Redesigning a minibinder against a PadR family regulator

The target is a PadR family transcriptional regulator from a Verrucomicrobiota bacterium. Its binding site combines a helical surface with neighboring strands and loops, and the starting design is a helical minibinder of 92 residues.

Target sequence: MSLTSIMPPHTPIHRFGKDLTTGSYDLIVLDVLREGPAYGYEIRRRIFTQSRGTIAWQSGTLYRVLGDLERRGLVRSAWQGRRHGRQRHYYRLTSAGQRAWREQRAQWAQFSRAVNALLGL

Starting binder sequence: EYYKQLKRVEGIFYSMQEELPEGLKIFKKLYKKVVERGVLDEEGVKLLKTLIDAAEKGKDLSKAISKVFNYLKKNPKKAKAFIKVFNEVLSE

Predicted complex (target, then binder):
């Protein structure tokens, strides 16, 4: 069954402690946007589905991370839609964002291997 | 600069209208803090309340959002304070 049409729940099915997840927030958003531009709700949905339902962010978390990434030049937003009608606001990676994704992904892979080795996992 | 920050915040408002009721929760928290801290005058508070009322009724929010941000563009000191309060709400 595809989770791509399902919105994340209000309360996450699984919760990871904040101490374990905060350092990964940039990388998670950059990775989702590497696959193409997206609206905010699509980013939350992609995070939920690609984590197999284990990561369900509230909108405030997402928009805080997106705002920070945009301020740092790693993400940019744009408008799409009819003038004088409903306008939609979406996000995409910049060239700097793509480079940051590659570097952060590599660092995460190395770090996670080291931590798993220490923990016997 | 603050003009770029204000534009980014406006974009987030449009994005949040695609995610009601979550967007509505954020708008309500913002409204409460704006009123408590006296960040906006009566006109600004009324415009923000109109946005919340429209969101509760399921109406398209584009006009209400535009009115809030046109007001803020004409009121730079209030806009800077508004942005700070909004960022605090997103961090909670």
């Amino acid at each position: 069954m595809s989770l791509t049409s399902i919105m994340p729940p209000h309360t996450p099915i699984h919760r990871f402690g904040k101490d374990l997840t905060t350092g990964s927030y940039d990388l998670i958003v950059l990775d989702v946007l590497r696959e193409g531009p997206a609206y905010g709700y699509e980013i939350r949905r992609r995070i939920f589905t690609q984590s197999r339902g284990t990561i369900a962010w509230q909108s405030g978390t997402l928009y805080r991370v997106l705002g920070d990434l945009e301020r740092r030049g790693l993400v940019r937003s744009a408008w799409q839609g009819r003038r004088h009608g409903r306008q939609r606001h979406y996000y995409r990676l910049t060239s700097a964002g793509q480079r940051a994704w590659r570097e952060q992904r590599a660092q995460w892979a190395q770090f996670s291997r080291a931590v798993n080795a220490l923990l016997g996992l | 600069e603050y003009y770029k920050q204000l534009k980014r915040v406006e974009g987030i408002f449009y994005s949040m209208q695609e995610e009601l009721p979550e967007g509505l929760k954020i708008f309500k928290k913002l409204y409460k803090k704006v009123v408590e801290r006296g960040v906006l005058d009566e006109e600004g508070v009324k415009l923000l309340k109109t946005l919340i009322d429209a969101a509760e009724k399921g109406k398209d929010l584009s006009k209400a959002i535009s009115k809030v941000f046109n007001y803020l563009k004409k009121n730079p000191k209030k806009a800077k304070a508004f942005i700070k309060v909004f960022n605090e709400v997103l961090s909670e």

The binder's first helix supplies most of the interface. Its I12, S15 and M16 gather around target Y63, while its acidic E18 and E19 pair with target arginines. Helix 2 reaches target H10 and S59, and L90 on helix 5 rests against target Y63 and R64.

All structures and binding effects described here are computed predictions, not measurements. Each step makes one or more changes to the parent, the best binder so far, and is judged against it.

Step 1. I12L and Y14N, both on helix 1, are together predicted to improve binding. Leucine keeps the contact with target Y63 and also reaches G67, perhaps because branching farther from the backbone suits the space beside a glycine. Asparagine stays against target W79 and exchanges Q87 for H89. Binder S15 gains a hydrogen bond to target Y91, although binder E19 loses those to target S59 and the Y41 backbone. Both changes are carried forward, with their separate contributions unknown.

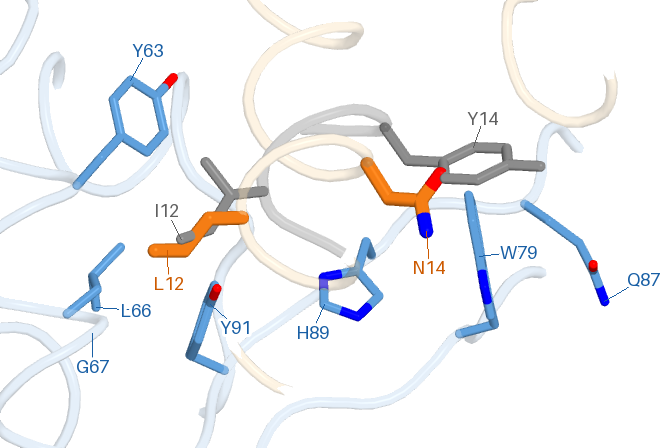
I12L and Y14N near target Y63, G67, W79 and H89, with old side chains in gray, new ones in orange and target residues in blue. These views use one predicted model apiece and draw its polar contacts as dashes; only those that persist from model to model count as bonds in the text.

Step 2. R8Q, K25A and L90N are expected to hurt badly, leaving no reliable model of the complex. In the parent, R8 lies against target E70 and R71, L90 covers target G60, Y63 and R64, and K25 has no lasting contact. A polar asparagine may replace the leucine poorly, but the other changes could share the blame. The parent stays.

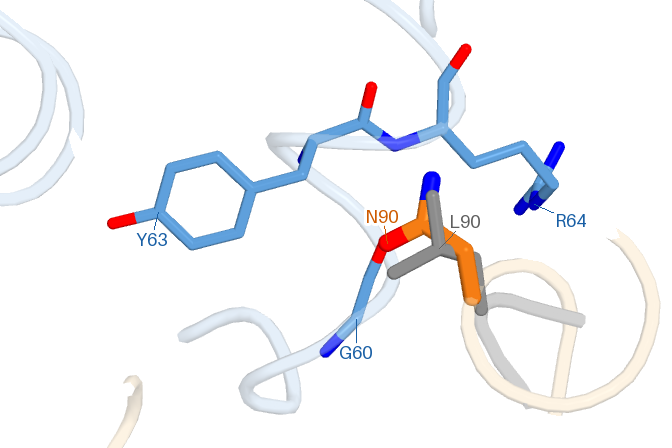
L90N overlaid on the parent's pose, beside target G60, Y63 and R64.

Step 3. E18D alone is predicted to be harmless, with no clear gain. The shorter acid on helix 1 still touches target Y39 and R88 but loses the salt bridge to R88, which suggests that this charge pair contributes little. The change is not kept.

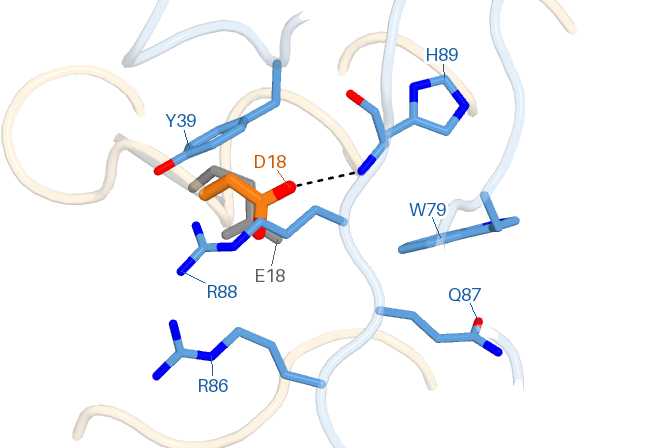
E18D beside target Y39, R86 and R88.

Step 4. Pairing E18D with S62A is expected to leave binding about the same. This time the aspartate retains the salt bridge to target R88, so that bridge comes and goes with little apparent effect. On helix 4, S62 only grazes target W79, and alanine makes no stable contact. Neither change is adopted.

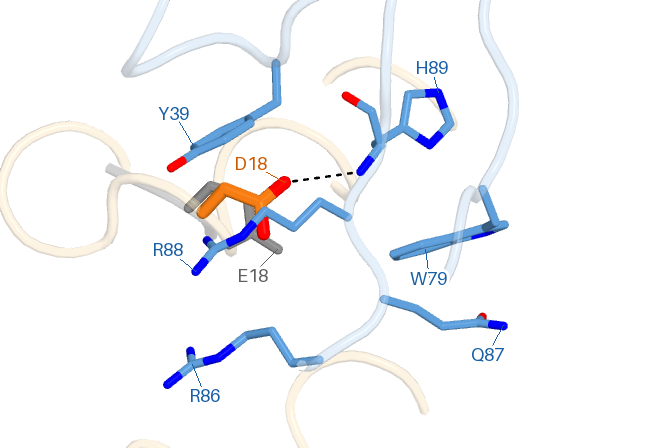
E18D with target Y39, W79, R88 and H89.

Step 5. Q17L with E92Y is predicted to be very harmful, and the binder can no longer be placed with confidence. Q17 on helix 1 merely brushes target W79, as the terminal E92 does target Q58. Such light contacts do not explain so large a loss. The parent is retained.

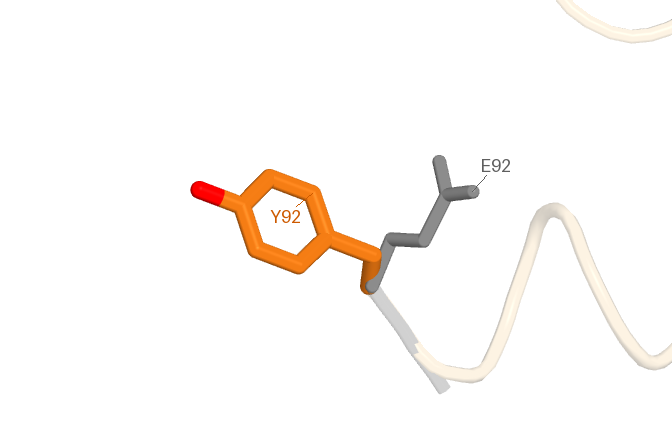
E92Y, with no target residue near enough to be drawn.

Step 6. L12Y and E19H are predicted to impair binding severely, and no dependable pose emerges. The parent's L12 fits against target Y63 and G67, where tyrosine may be too bulky. Its E19 lies against target Y41, forms a salt bridge with R44 and hydrogen bonds to Y63, a role that a mostly neutral histidine would struggle to fill. Either could explain the result, and both are dropped.

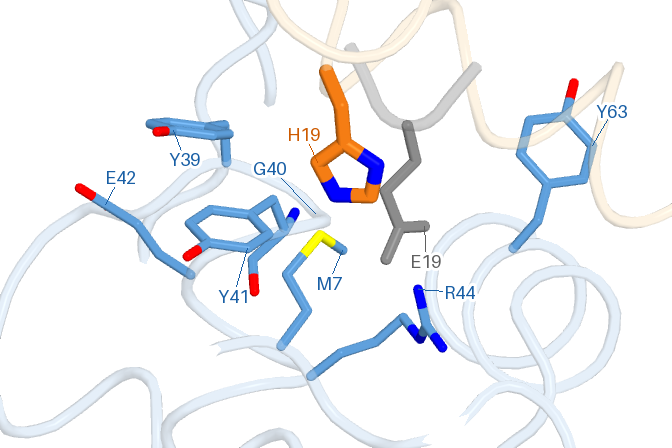
E19H among target Y41, R44 and Y63.

Step 7. Y3F and S15D are expected to hurt greatly, leaving the bound arrangement uncertain. Binder Y3 has no persistent target contact, whereas S15 sits against target Y63 and hydrogen bonds to H89 and Y91. Putting a charge where a small hydroxyl lies among aromatic rings is a plausible cause, since charged groups are costly to strip of water. The parent stands.

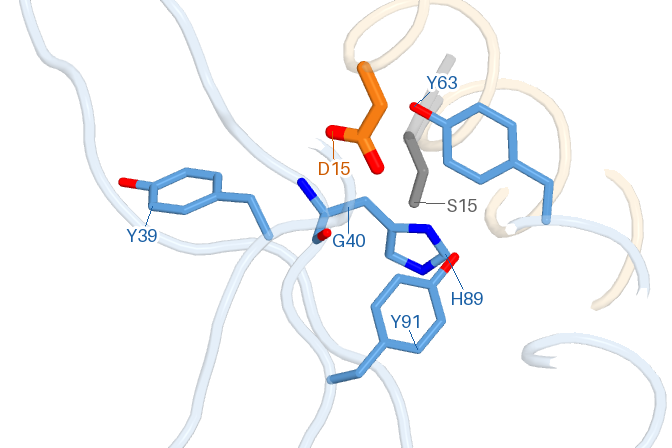
S15D near target G40, Y63, H89 and Y91.

Step 8. E1Q combined with S15D is predicted to be very harmful, with no trustworthy pose, and is discarded. E1, at the binder's tip, does not engage the target steadily. S15D has now fared poorly with two different partners from outside the interface, strengthening the inference that aspartate does not suit the serine's place by target H89 and Y91.

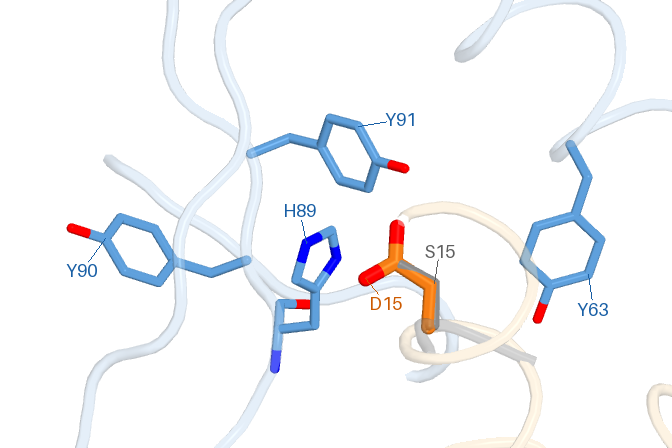
S15D overlaid on the parent's pose, near target Y63, H89 and Y91.

Step 9. G23M, on helix 2, is predicted to be helpful. Glycine offers no steady contact, while methionine extends to target S59 and Y63. Its flexible, nonpolar side chain probably fills unused space beside the aromatic ring. The benefit comes even though binder I26 loses touch with target Y63 and binder S15 loses its hydrogen bond to target Y91. Made alone, G23M earns the credit and enters the parent.

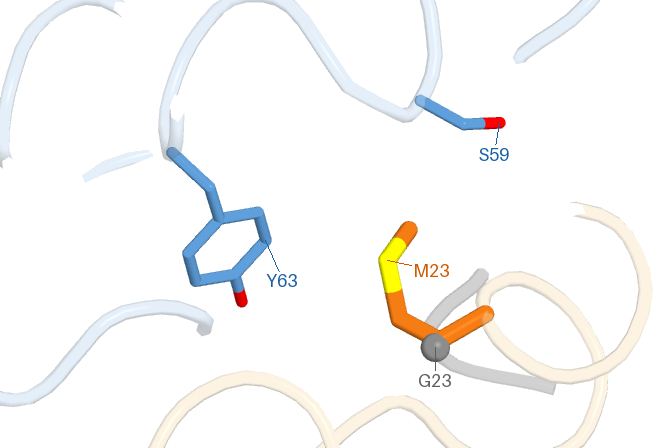
G23M beside target S59 and Y63.

Step 10. Together, E18Q and I26K are expected to hurt severely, and the complex cannot be modelled with confidence. Glutamine removes the charge that pairs binder E18 with target R86 and R88. Lysine puts a positive charge where the nonpolar I26 meets target S59. Both make the binder more positive, which may be unwelcome at an arginine-rich site. Neither is kept.

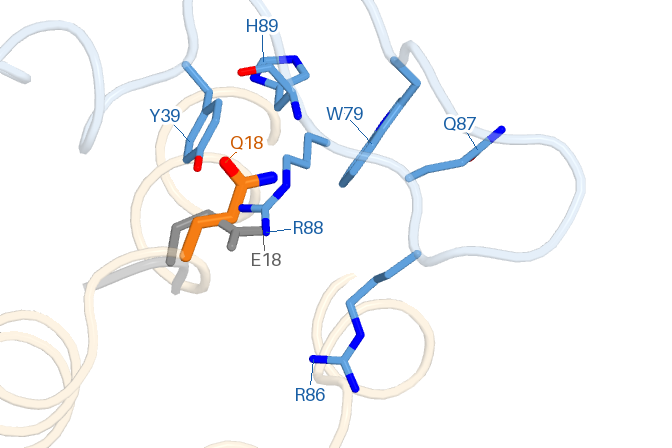
E18Q near target Y39, R86 and R88.

Step 11. R8T and E18D are predicted to improve binding, and both pass into the parent. On helix 1, threonine touches target G67 and E70 where arginine touched E70 and R71, possibly easing repulsion from R71. Aspartate stays against target Y39 and R88 without the salt bridges to R86 and R88. Binder S15 trades its packing against target Y63 for a hydrogen bond to the target's G40 backbone. The neutral result for E18D in step 3 points toward R8T, although that comparison used a different parent.

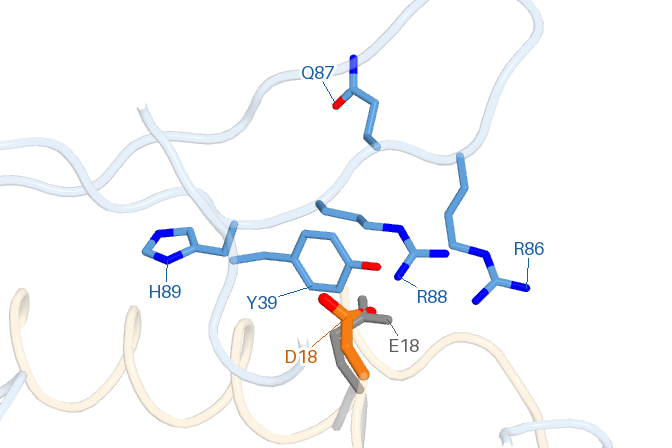
E18D alongside target Y39, R86 and R88.

Step 12. S15R with E19L is predicted to impair binding greatly, giving no credible pose. Arginine is probably too large for the spot where serine meets the backbone of target G40. Leucine can reproduce neither the glutamate's salt bridge to target R44 nor its hydrogen bond to Y63. The effects cannot be separated, and the parent is unchanged.

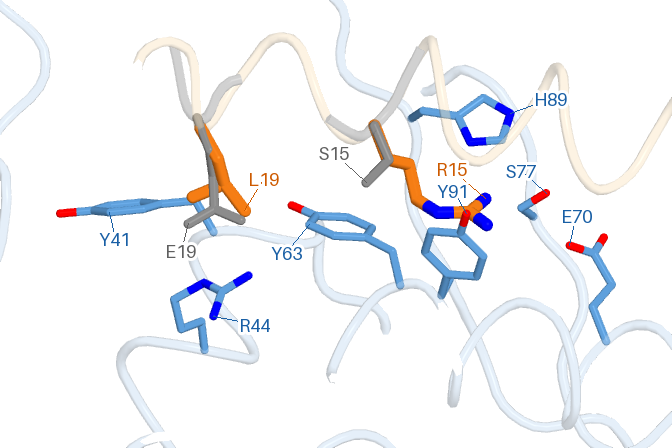
S15R and E19L overlaid on the parent's pose, with target Y41, R44, Y63 and H89.

Step 13. E19D, P21M and L90E are expected to hurt badly, and the binder's placement becomes unreliable. Aspartate keeps the charge of E19 but may fall short of target R44 and Y63. Glutamate at binder position 90 brings a charge to the leucine's patch on target G60, Y63 and R64. Binder P21 only skims target S2, though it could help shape the start of helix 2. All three changes are set aside.

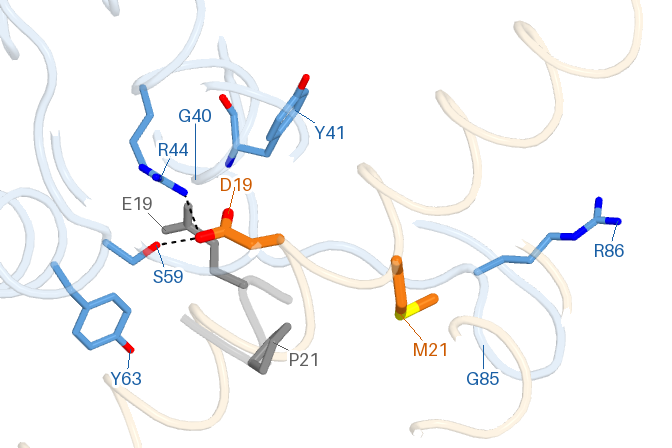
E19D and P21M with target Y41, R44, S59 and Y63.

Step 14. The combination of M16F, E19L and E92R is predicted to be very harmful, with no convincing complex. Binder M16 leans on target Y63, where a rigid phenyl ring may fit less easily. E19L again removes the acid facing target R44, while E92R reverses a charge that scarcely reaches target Q58. No single cause is isolated, and the parent remains.

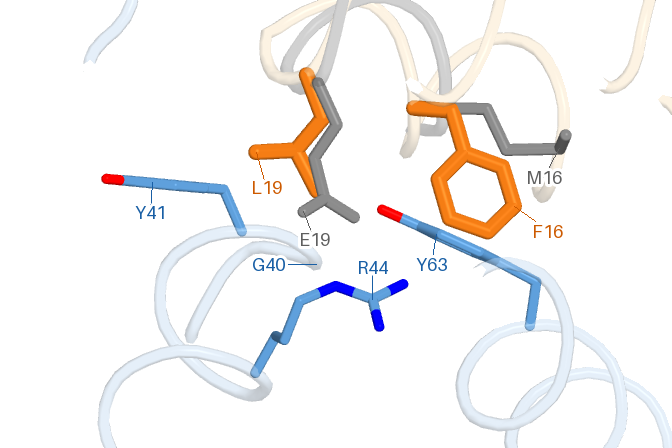
M16F and E19L overlaid on the parent's pose, near target Y41, R44 and Y63.

Step 15. G11I and P21I are predicted to impair binding severely, leaving the pose unresolved. The backbone of G11 on helix 1 hydrogen bonds to target H89, a close approach that a branched side chain could block. Binder P21 has only a glancing contact with target S2, but replacing it might disturb the junction between helices. Both changes are rejected.

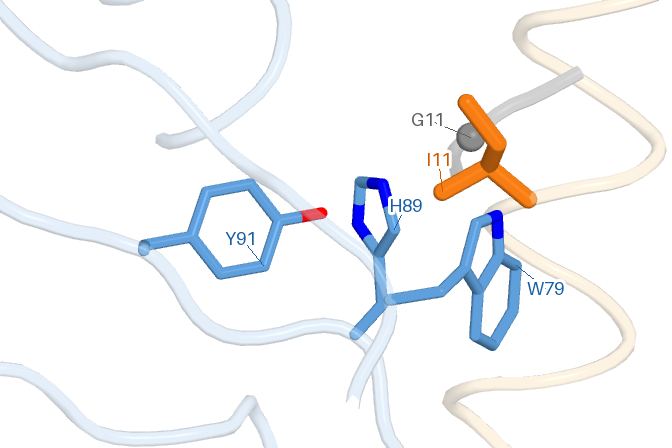
G11I near target W79, H89 and Y91.

Step 16. S15E plus L90F is expected to hurt greatly and yields no well-defined complex. Glutamate adds length and charge where serine bonds to the target's G40 backbone. Phenylalanine remains nonpolar but may be too broad for the leucine's place against target G60, Y63 and R64. The parent is kept.

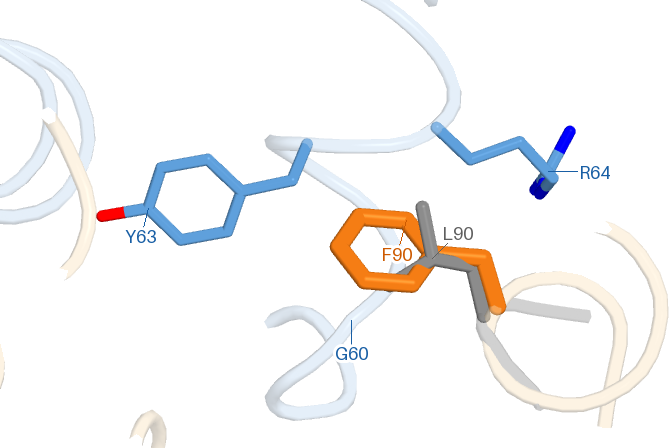
L90F overlaid on the parent's pose, with target G60, Y63 and R64.

Step 17. L12I with K32E is predicted to be harmful and is not adopted. Restoring isoleucine keeps the contact with target Y63 but gives up G67. Binder S15 shifts its hydrogen bond from target G40 to H89, and binder I26 leaves target S59. Position 32 on helix 2 has no steady contact in either form. This supports a preference for leucine at position 12, though an effect of the charge reversal cannot be excluded.

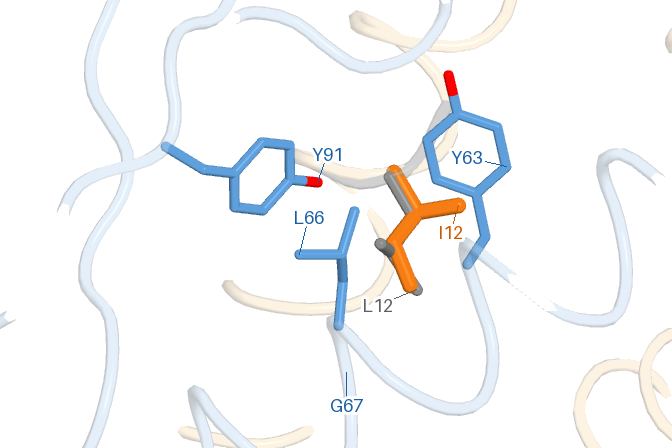
L12I beside target Y63, L66 and G67.

Step 18. L12M, E19Q and S62A are expected to hurt severely, with no reliable bound structure. Methionine alters the shape presented to target Y63 and G67, and glutamine can hydrogen bond but cannot form a salt bridge with target R44. S62A, on the fringe near target W79, was tolerated in step 4, making the other two likelier causes. None is carried forward.

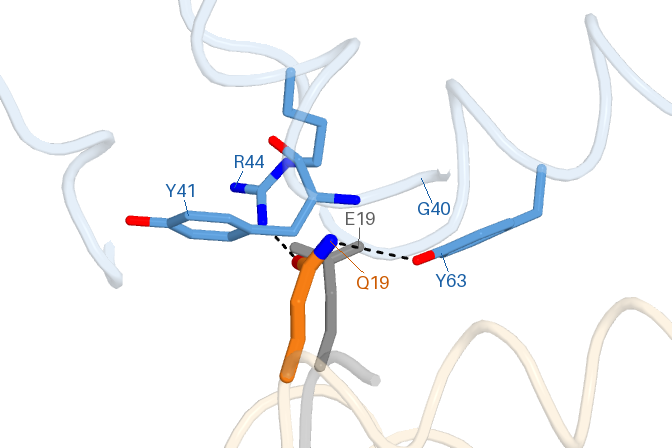
E19Q among target G40, Y41, R44 and Y63.

Step 19. T8V, E22S and S62N are together expected to help, and all are kept. Valine resembles threonine in shape but is nonpolar, and it adds target R71 to the contacts with G67 and E70. On helix 2, serine hydrogen bonds to target H10 where glutamate bonded to S59. Binder N62 still only brushes target W79, while binder L12 now also reaches target L66. Closer packing along helix 1 may contribute, but no change is tested alone.

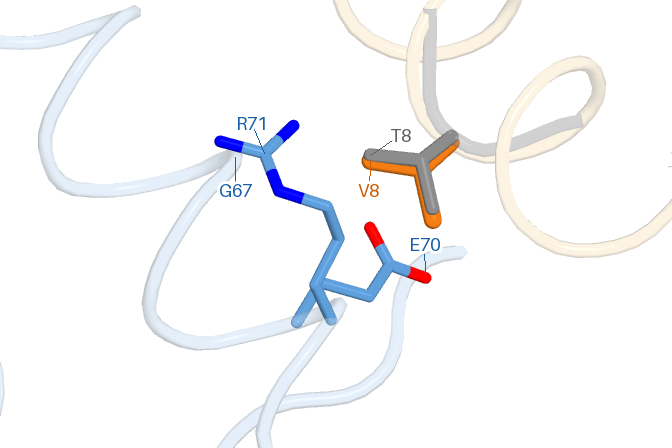
T8V beside target G67, E70 and R71.

The best design is the product of step 19, which differs from the start by R8V, I12L, Y14N, E18D, E22S, G23M and S62N. It is predicted to bind far better than the starting design, and its interface is modelled with confidence.

Final binder sequence: EYYKQLKVVEGLFNSMQDELPSMLKIFKKLYKKVVERGVLDEEGVKLLKTLIDAAEKGKDLNKAISKVFNYLKKNPKKAKAFIKVFNEVLSE

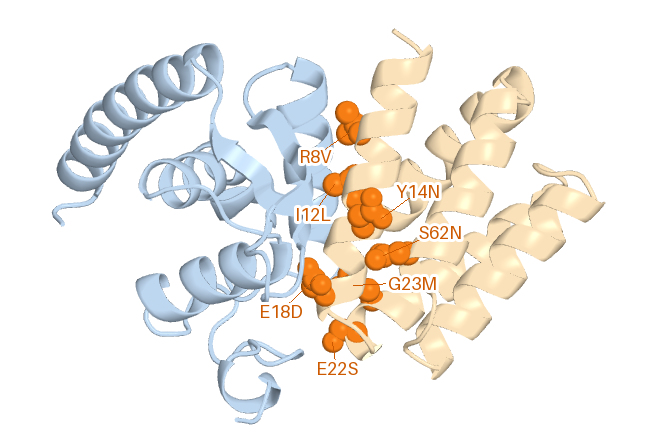
The whole final complex, with the target in pale blue, the binder in pale orange and side chains that differ from the start as orange spheres.

The predictions favor a binder that surrounds target Y63 with nonpolar, nonaromatic side chains: L12 and M16 from helix 1, M23 from helix 2 and L90 from helix 5. Methionine at position 23 has the cleanest support, because it is tested alone. Beside this cluster, the favored binder places a compact valine at position 8 against target G67, E70 and R71, and keeps I26 against target S59.

Among polar positions, the predictions favor a small serine at binder position 15 and a full-length glutamate at 19, reaching target R44 and Y63. Binder position 18 accepts either acid. Binder N14, by target W79 and H89, and binder S22, by target H10, belong to favorable combinations, though their individual value is unknown.

The predictions disfavor variants that put a larger, charged residue at binder position 15, replace E19 or L90, add bulk at G11, or bring aromatic rings to positions 12 and 16. Each of these warnings rests on combined changes, so they are firmest where the pattern repeats, which argues for keeping the binder's S15, E19 and L90.